# Editing a minibinder against the Wenxinia marina lysozyme inhibitor

A tryptophan on a loop, beside a strand bearing a phenylalanine, is the landmark of this site on the membrane-bound inhibitor of c-type lysozyme from Wenxinia marina. The starting binder was a helical protein of 93 residues.

Target sequence: MMPRIMVTGAACLAATAAAADADMRRIDYTCDRGALIEAAYFDVDGEPEAVALTLEGRLIGLFAENTGAQVRYGWPSDGSNYVWLIEGGAAQLLWSNGAEQSESVLLQECLPE

Starting binder: SEEEKEFFAKLFALAVVYFMIKDKEEREEFAEEVKKEFLESEEFKEPELKDLFEENKDNPEEFFAALLKFLKENRNKFDRDDAEEFLEELAKQ

Predicted starting complex, target first:
């Protein structure tokens, strides 16, 4: 009688960090009163991560935030920050006061060109 | 620390500029400058950032993508005002 020796060949799937899949899109907007914003959206693995806005010769970088039916880019802090809010293909630029949880509209009716 | 805050703010500004560059070859040249001056210095001591750099050193788009995710998770460690200041300095060149 021969005892069985079980050889366990566990196929250890090495957890390899696959390189993040980055995607960048550029959209130019015209807002109310003719204001112009150039936006570069940056997605990672199909998820919004950041946007870079050009506004009056300034570069504004914002992080994507969790949102439902709309996409919101901001700077999650207690300070005052820009917010870029997109819903239904139209966008707004807001000024957020994180400590007071209030926002005011700086530009609205920003539509893709 | 204040040095850490400034370093994170500079990294964020560099990432924003990288993605705003429209020409792919210019983005690659910019990424090489960043690598040479910031990421290979001994001042670059954050272990998680060092790992991100080593894992992505051959693909700058993937590096700056991973960098943005890291900075987003650490957003309480630096201020937008500092980042905006560095962005303004970079835009003047």
């Amino acid at each position: 009688m021969m005892p069985r020796i079980m050889v366990t060949g566990a196929a250890c799937l090495a957890a390899t960090a696959a390189a993040a899949d980055a995607d960048m899109r550029r959209i130019d907007y015209t807002c109310d009163r003719g204001a112009l914003i150039e936006a570069a959206y940056f997605d990672v693995d199909g998820e919004p991560e950041a946007v870079a806005l050009t506004l009056e010769g300034r570069l504004i970088g914002l992080f994507a935030e969790n949102t439902g039916a709309q996409v919101r880019y901001g700077w999650p802090s207690d300070g005052s920050n820009y917010v870029w809010l997109i819903e239904g293909g139209a966008a707004q630029l807001l000024w957020s006061n994180g400590a007071e949880q209030s926002e005011s509209v700086l530009l609205q009716e920003c539509l893709p060109e | 620390s204040e040095e850490e805050k400034e370093f994170f703010a500079k990294l964020f500004a560099l990432a924003v500029v990288y993605f705003m560059i429209k020409d792919k070859e210019e983005r690659e040249e910019f990424a090489e400058e960043v690598k040479k001056e910031f990421l290979e210095s001994e001042e670059f001591k954050e272990p998680e950032l060092k790992d991100l750099f080593e894992e992505n050193k051959d693909n700058p788009e993937e590096f700056f993508a991973a960098l943005l995710k890291f900075l987003k998770e650490n957003r309480n460690k630096f201020d937008r005002d500092d980042a905006e200041e560095f962005l303004e300095e970079l835009a003047k060149q």

All structures and binding outcomes here were computed, and none was measured. Each step was applied to the best design so far, called the working design.

## Helices 4 and 5 along the target's strands

Step 1 was R27->K + A65->G + E84->M. Binder R27 had no lasting contact, A65 rested on target A22, and E84 formed a salt bridge with target R58. With these edits in place, the binder was predicted to bind less well. M84 lay against target I60 and G61, while G65 only grazed the target. Losing the salt bridge may have hurt, as may putting a flexible glycine in a helix, but the effects could not be separated.

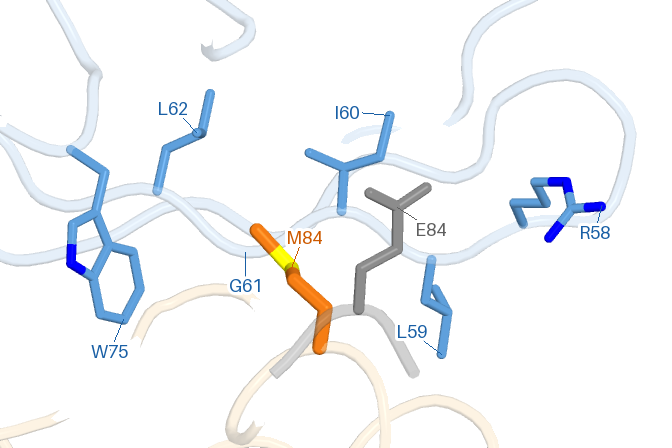
E84->M near target R58, I60 and G61, with the old side chain gray, the new one orange and the target's residues blue. In every panel, a dashed line is a polar contact in that particular model; the text counts only contacts that most of the models share.

Step 2 was R75->M + D79->N + L87->K. Binder R75 lay against target F63 and P76, D79 brushed target W75, and L87 touched target L59. Predicted binding fell sharply, and the variant could not be placed reliably. A lysine facing a leucine was a plausible liability, though any of the edits could have contributed.

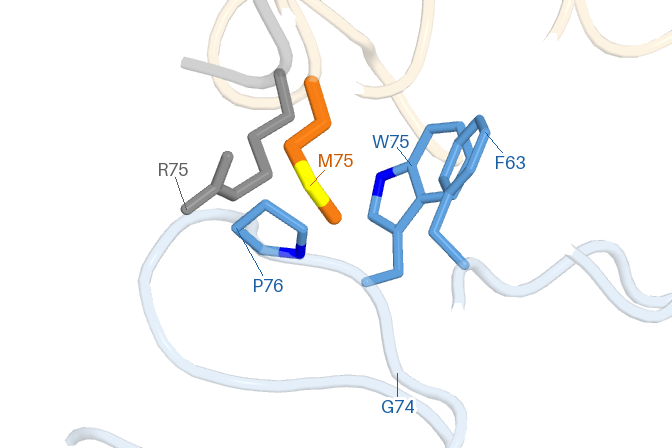
R75->M beside target F63, W75 and P76.

Step 3 was E62->K + A65->E + K72->P. Binder E62 and A65 touched target A19 and A22, respectively. K72 paired with target E49, leaned on F63 and hydrogen-bonded to the A64 backbone. Compared with the working design, this variant came out far lower in predicted binding, with no trustworthy pose. Proline could supply neither lysine's charge nor its hydrogen bond and tends to disrupt helices, making it the leading suspect.

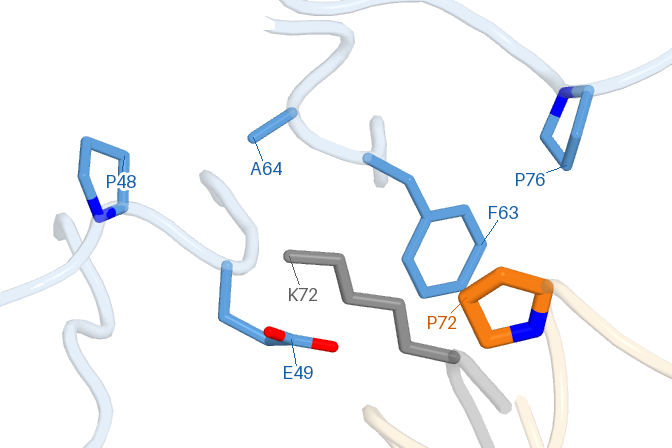
K72->P near target E49, F63 and A64.

Step 4 was L52->F + L71->F + R75->Q + R80->G. Binder L52 sat off the interface, L71 grazed target F63, and R75 touched F63 and P76. R80 contacted target W75, N81 and Y82 and hydrogen-bonded to N81, but lay near the like charge of R58. Following these edits, the binder was expected to hold far less tightly. No dependable complex emerged. Shortening both arginines may have removed support around the target's loop, or the added rings may have crowded the binder.

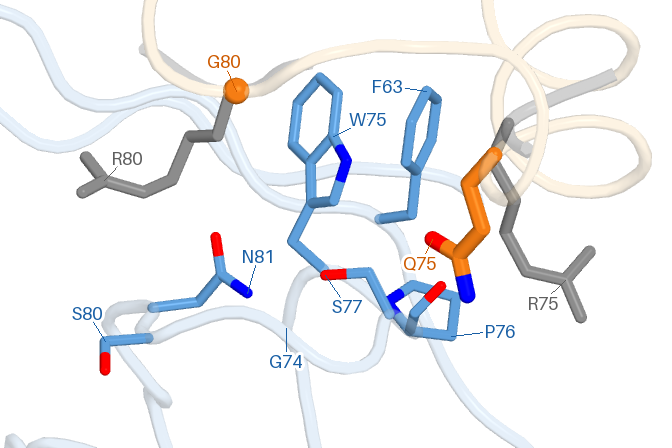
R80->G and R75->Q, laid onto the earlier design's pose, near target F63, W75, P76 and N81.

Step 5 was K72->Y + D79->Y + R80->L. It replaced the binder's partner for target E49, its light touch on W75 and its hydrogen-bond donor to N81. The prediction was that this variant should bind far more weakly, and its placement was uncertain. As in step 3, the positive charge at binder position 72 had gone, which suggested a role without proving one.

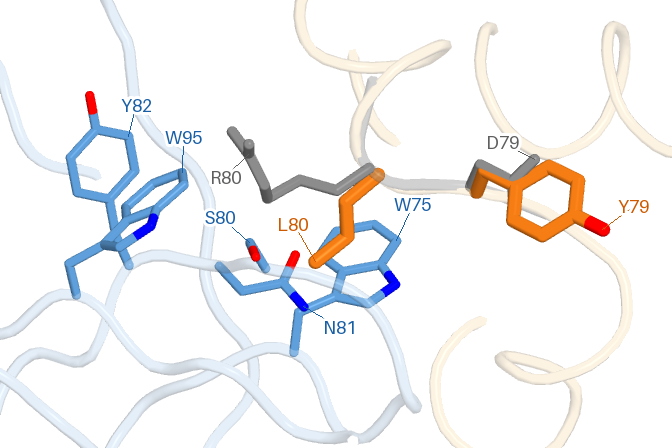
R80->L and D79->Y, laid onto the earlier design's pose, near target W75, N81 and Y82.

## The hydrophobic contacts and their rim

Step 6 was K22->D + F78->Y + L87->I. Binder K22 lay against target R26, F78 against F63 and W75, and L87 against L59. The modelled complex was about as tight as before, so the edits were not kept. D22 formed a salt bridge with target R26 and I87 still reached L59, but Y78 kept only W75. A better charge match may have offset the lost aromatic contact, or each change may have mattered little.

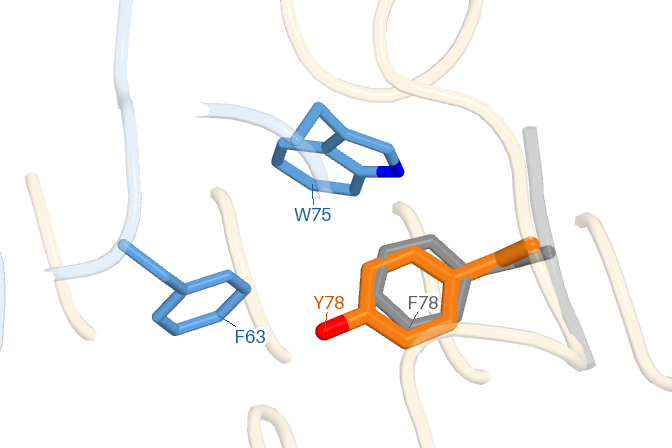
F78->Y beside target F63 and W75.

Step 7 was F19->Q + M20->F + E62->Y + L87->H. Binder F19 rested on target F42 and made a backbone hydrogen bond to R26. M20 touched target A40, A52 and L59, E62 touched A19, and L87 touched L59. The edited binder was predicted to bind worse. Yet Q19 hydrogen-bonded to the target's A52 backbone, F20 and Y62 spread over more surface, and H87 stayed on L59. Binder F78 lost target F63. Broader contact perhaps failed to repay the placement of polar groups against hydrophobic ones.

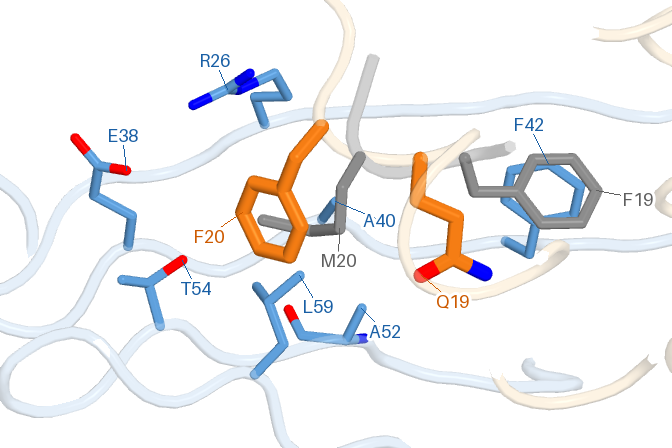
M20->F and F19->Q near target R26, A40, F42, A52 and L59.

## Around the target's W75 and F63

Step 8 was R80->H, replacing the binder arginine that touched target W75, N81 and Y82 near R58. Predicted binding stayed about level, and the edit was set aside. H80 retained only W75, while binder K22 gained a salt bridge with target E38. Relief from repulsion may have balanced the lost contacts.

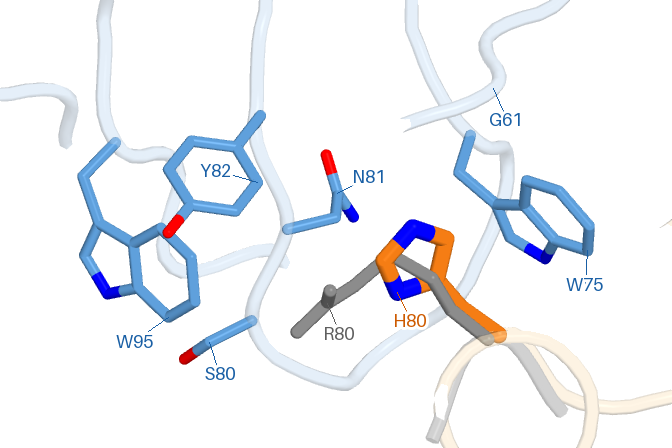
R80->H near target W75, N81 and Y82.

Step 9 was F12->V. This phenylalanine in binder helix 1 covered target G61, F63 and W75. Against the working design, the variant placed far lower for predicted binding and had no reliable pose. Glycine has no side chain, leaving room for a ring to lie close to the strand, and valine was probably too short to fill that space.

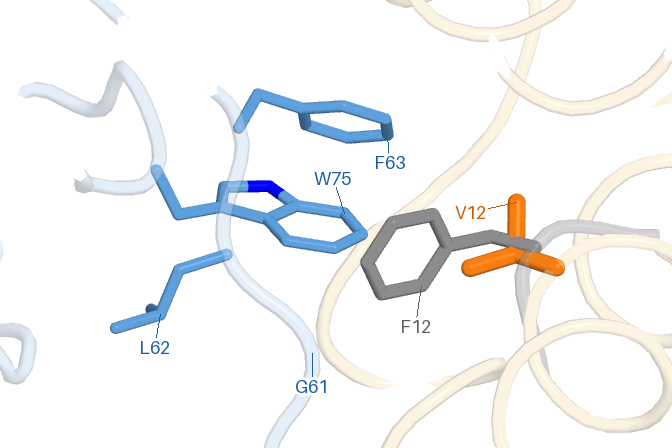
F12->V facing target G61, F63 and W75.

Step 10 was F12->M, replacing the same binder ring over target G61, F63 and W75. After this edit, the binder was expected to hold less tightly, though the loss was smaller than with valine. M12 reached all the same residues. Together, these steps suggested that length preserved the pose, while a flat aromatic face fitted better still.

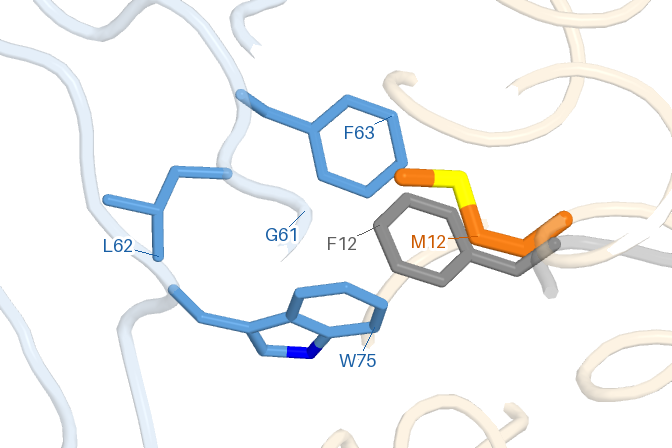
F12->M facing target G61, F63 and W75.

Step 11 was R80->P, at the start of binder helix 5, where arginine contacted target W75, N81 and Y82 close to R58. The calculations indicated that this variant should bind more tightly, and it became the working design. P80 sat against target W75 and N81, and binder R75 shifted from target P76 to W75, adding a backbone hydrogen bond. Histidine had also removed the arginine without a gain, so charge relief alone seemed insufficient. Proline suits the first turn of a helix and may have steadied this corner.

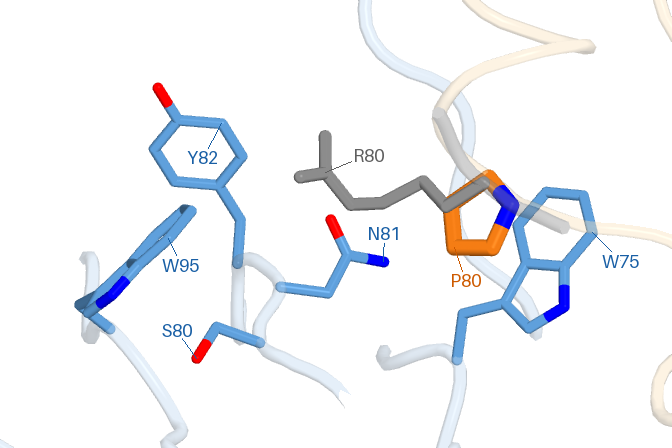
R80->P near target W75, N81 and Y82.

Step 12 was K72->R. The binder lysine now touched target F63, paired with E49 and hydrogen-bonded to the P48 backbone. The complex was predicted to be tighter, and the edit was carried forward. R72 kept F63 and the salt bridge but bonded to the target's A64 backbone instead, and binder E84 gained contact with target I60. Arginine's longer reach and multiple donors probably bridged the acid and the backbone more comfortably.

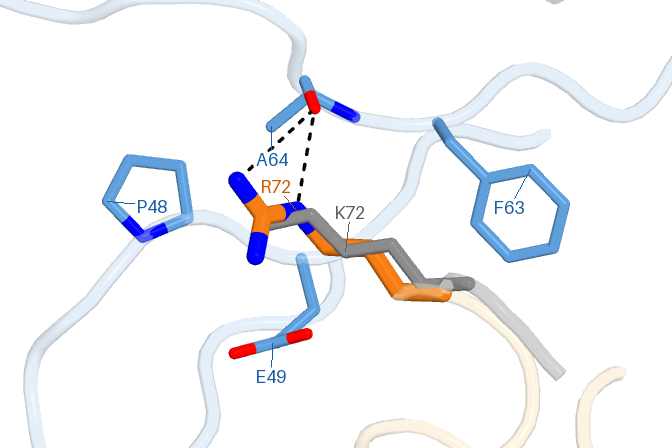
K72->R among target P48, E49, F63 and A64.

## The binder's body and the face toward F42 and F63

Step 13 was L14->S + L52->I + E55->K, in binder helices 1 and 3. None of these residues had a lasting target contact. With the edits in place, the binder was predicted to bind better, and all were kept. The replacements also stayed off the interface, so contacts did not explain the gain.

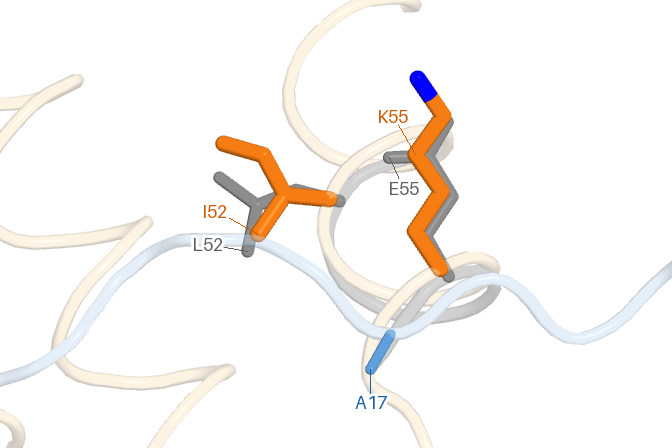
E55->K and L52->I, with target A17 drawn.

Step 14 was M20->L. In the working design, this binder methionine now rested on target F42. Predicted binding dropped steeply. L20 lay against target A52, L53 and L59 instead. Binder F19 and I21 gained backbone hydrogen bonds to target R26, and K22 paired with E38, but binder V16 lost target F42, F19 lost A22 and A65 lost V44. The branched leucine apparently shifted the binder's seating, at a cost the polar contacts did not cover.

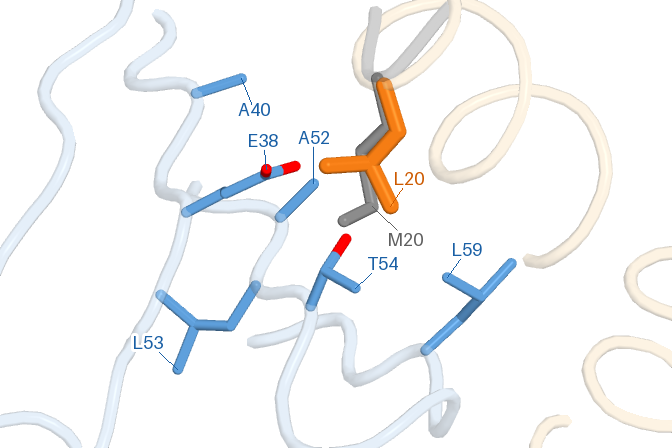
M20->L, with the old binder laid onto the new pose, near target A52, L53 and L59.

Step 15 was L71->R, replacing a binder leucine that by now sat against target F63. The variant fell far below the working design in predicted binding, and no credible pose was found. Unlike neighbouring position 72, this spot probably left a charge buried without a well-placed partner.

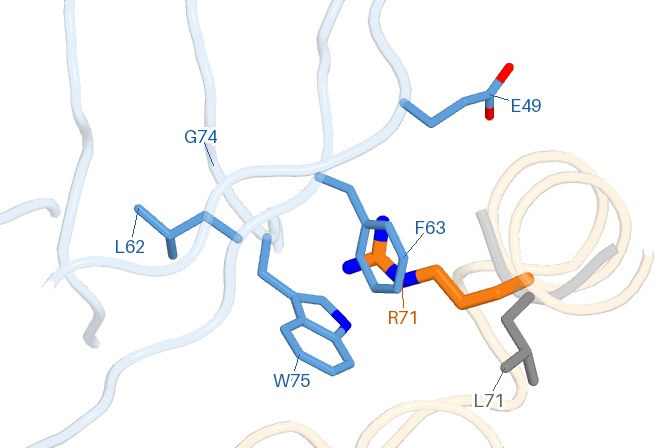
L71->R, laid onto the earlier design's pose, near target E49, F63 and W75.

Step 16 was N56->L, at a position in binder helix 3 with no persistent target contact. The binder was expected to hold about as tightly as before, and the edit was not retained. Leucine likewise stayed clear of the target, consistent with the unchanged prediction.

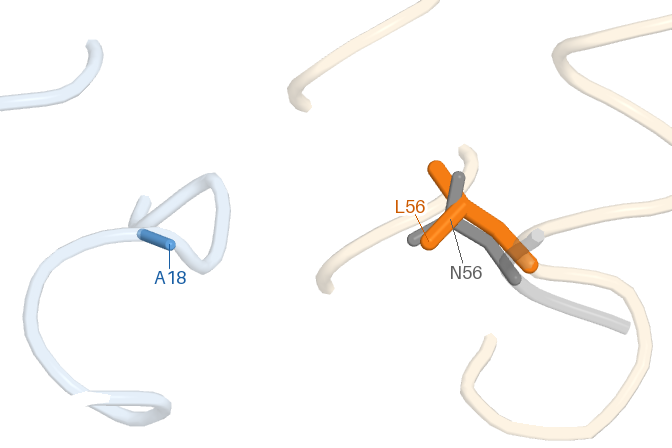
N56->L, with target A18 drawn.

Step 17 was V16->I + F38->I + L39->E + N56->L. Binder V16 touched target F42, while the others lay off the interface. By prediction, this variant should bind more tightly, and it became the working design. I16 remained on F42, and the rest still made no lasting contact. Isoleucine's extra carbon may have improved the fit, but the helix 2 edits could also have helped. N56->L had been neutral alone, so it was unlikely to be the sole cause.

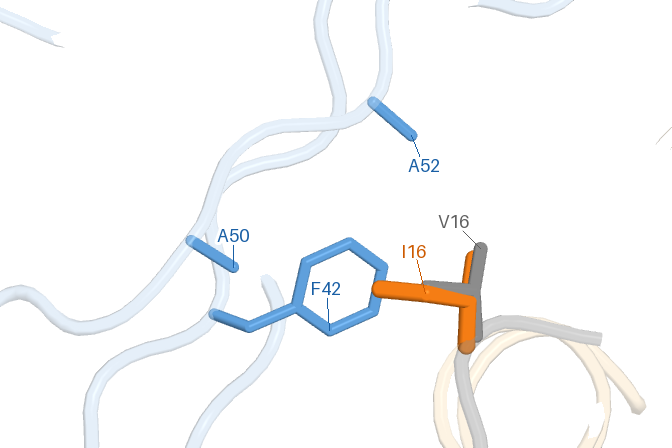
V16->I near target F42, A50 and A52.

## What this target wants

The best design combined the edits from steps 11, 12, 13 and 17. It had a confidently modelled interface and was predicted to bind far better than the start.

Final binder: SEEEKEFFAKLFASAIVYFMIKDKEEREEFAEEVKKEIEESEEFKEPELKDIFEKLKDNPEEFFAALLKFLRENRNKFDPDDAEEFLEELAKQ

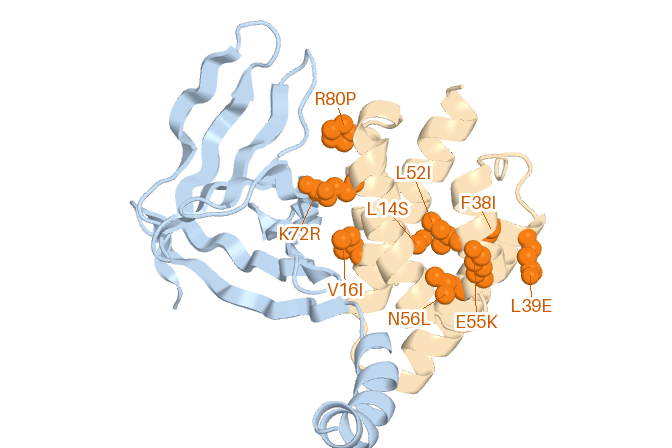
The final complex, with the target pale blue, the binder pale orange and side chains that differ from the start as orange spheres.

The predictions favored hydrophobic cover for two patches. Around target G61, F63 and W75, that meant an aromatic ring at binder position 12 and leucine at 71, supported by F78 and R75, with a compact proline at 80. Around target F42, the binder used I16, F19, L68 and a flexible methionine at 20, while L87 covered target L59.

At the rim, the predictions favored arginine at binder position 72, reaching target E49, F63 and the A64 backbone. The final model also paired binder E84 with target R58 and binder K69 with target D45, though neither pair was tested alone.

The clearest things to avoid were a smaller side chain at binder position 12, leucine at 20 and arginine at 71. Evidence from combined edits also argued, less firmly, against removing the charge at 72 or replacing R75. Extra contacts did not reliably improve predicted binding when the existing hydrophobic fit was disturbed.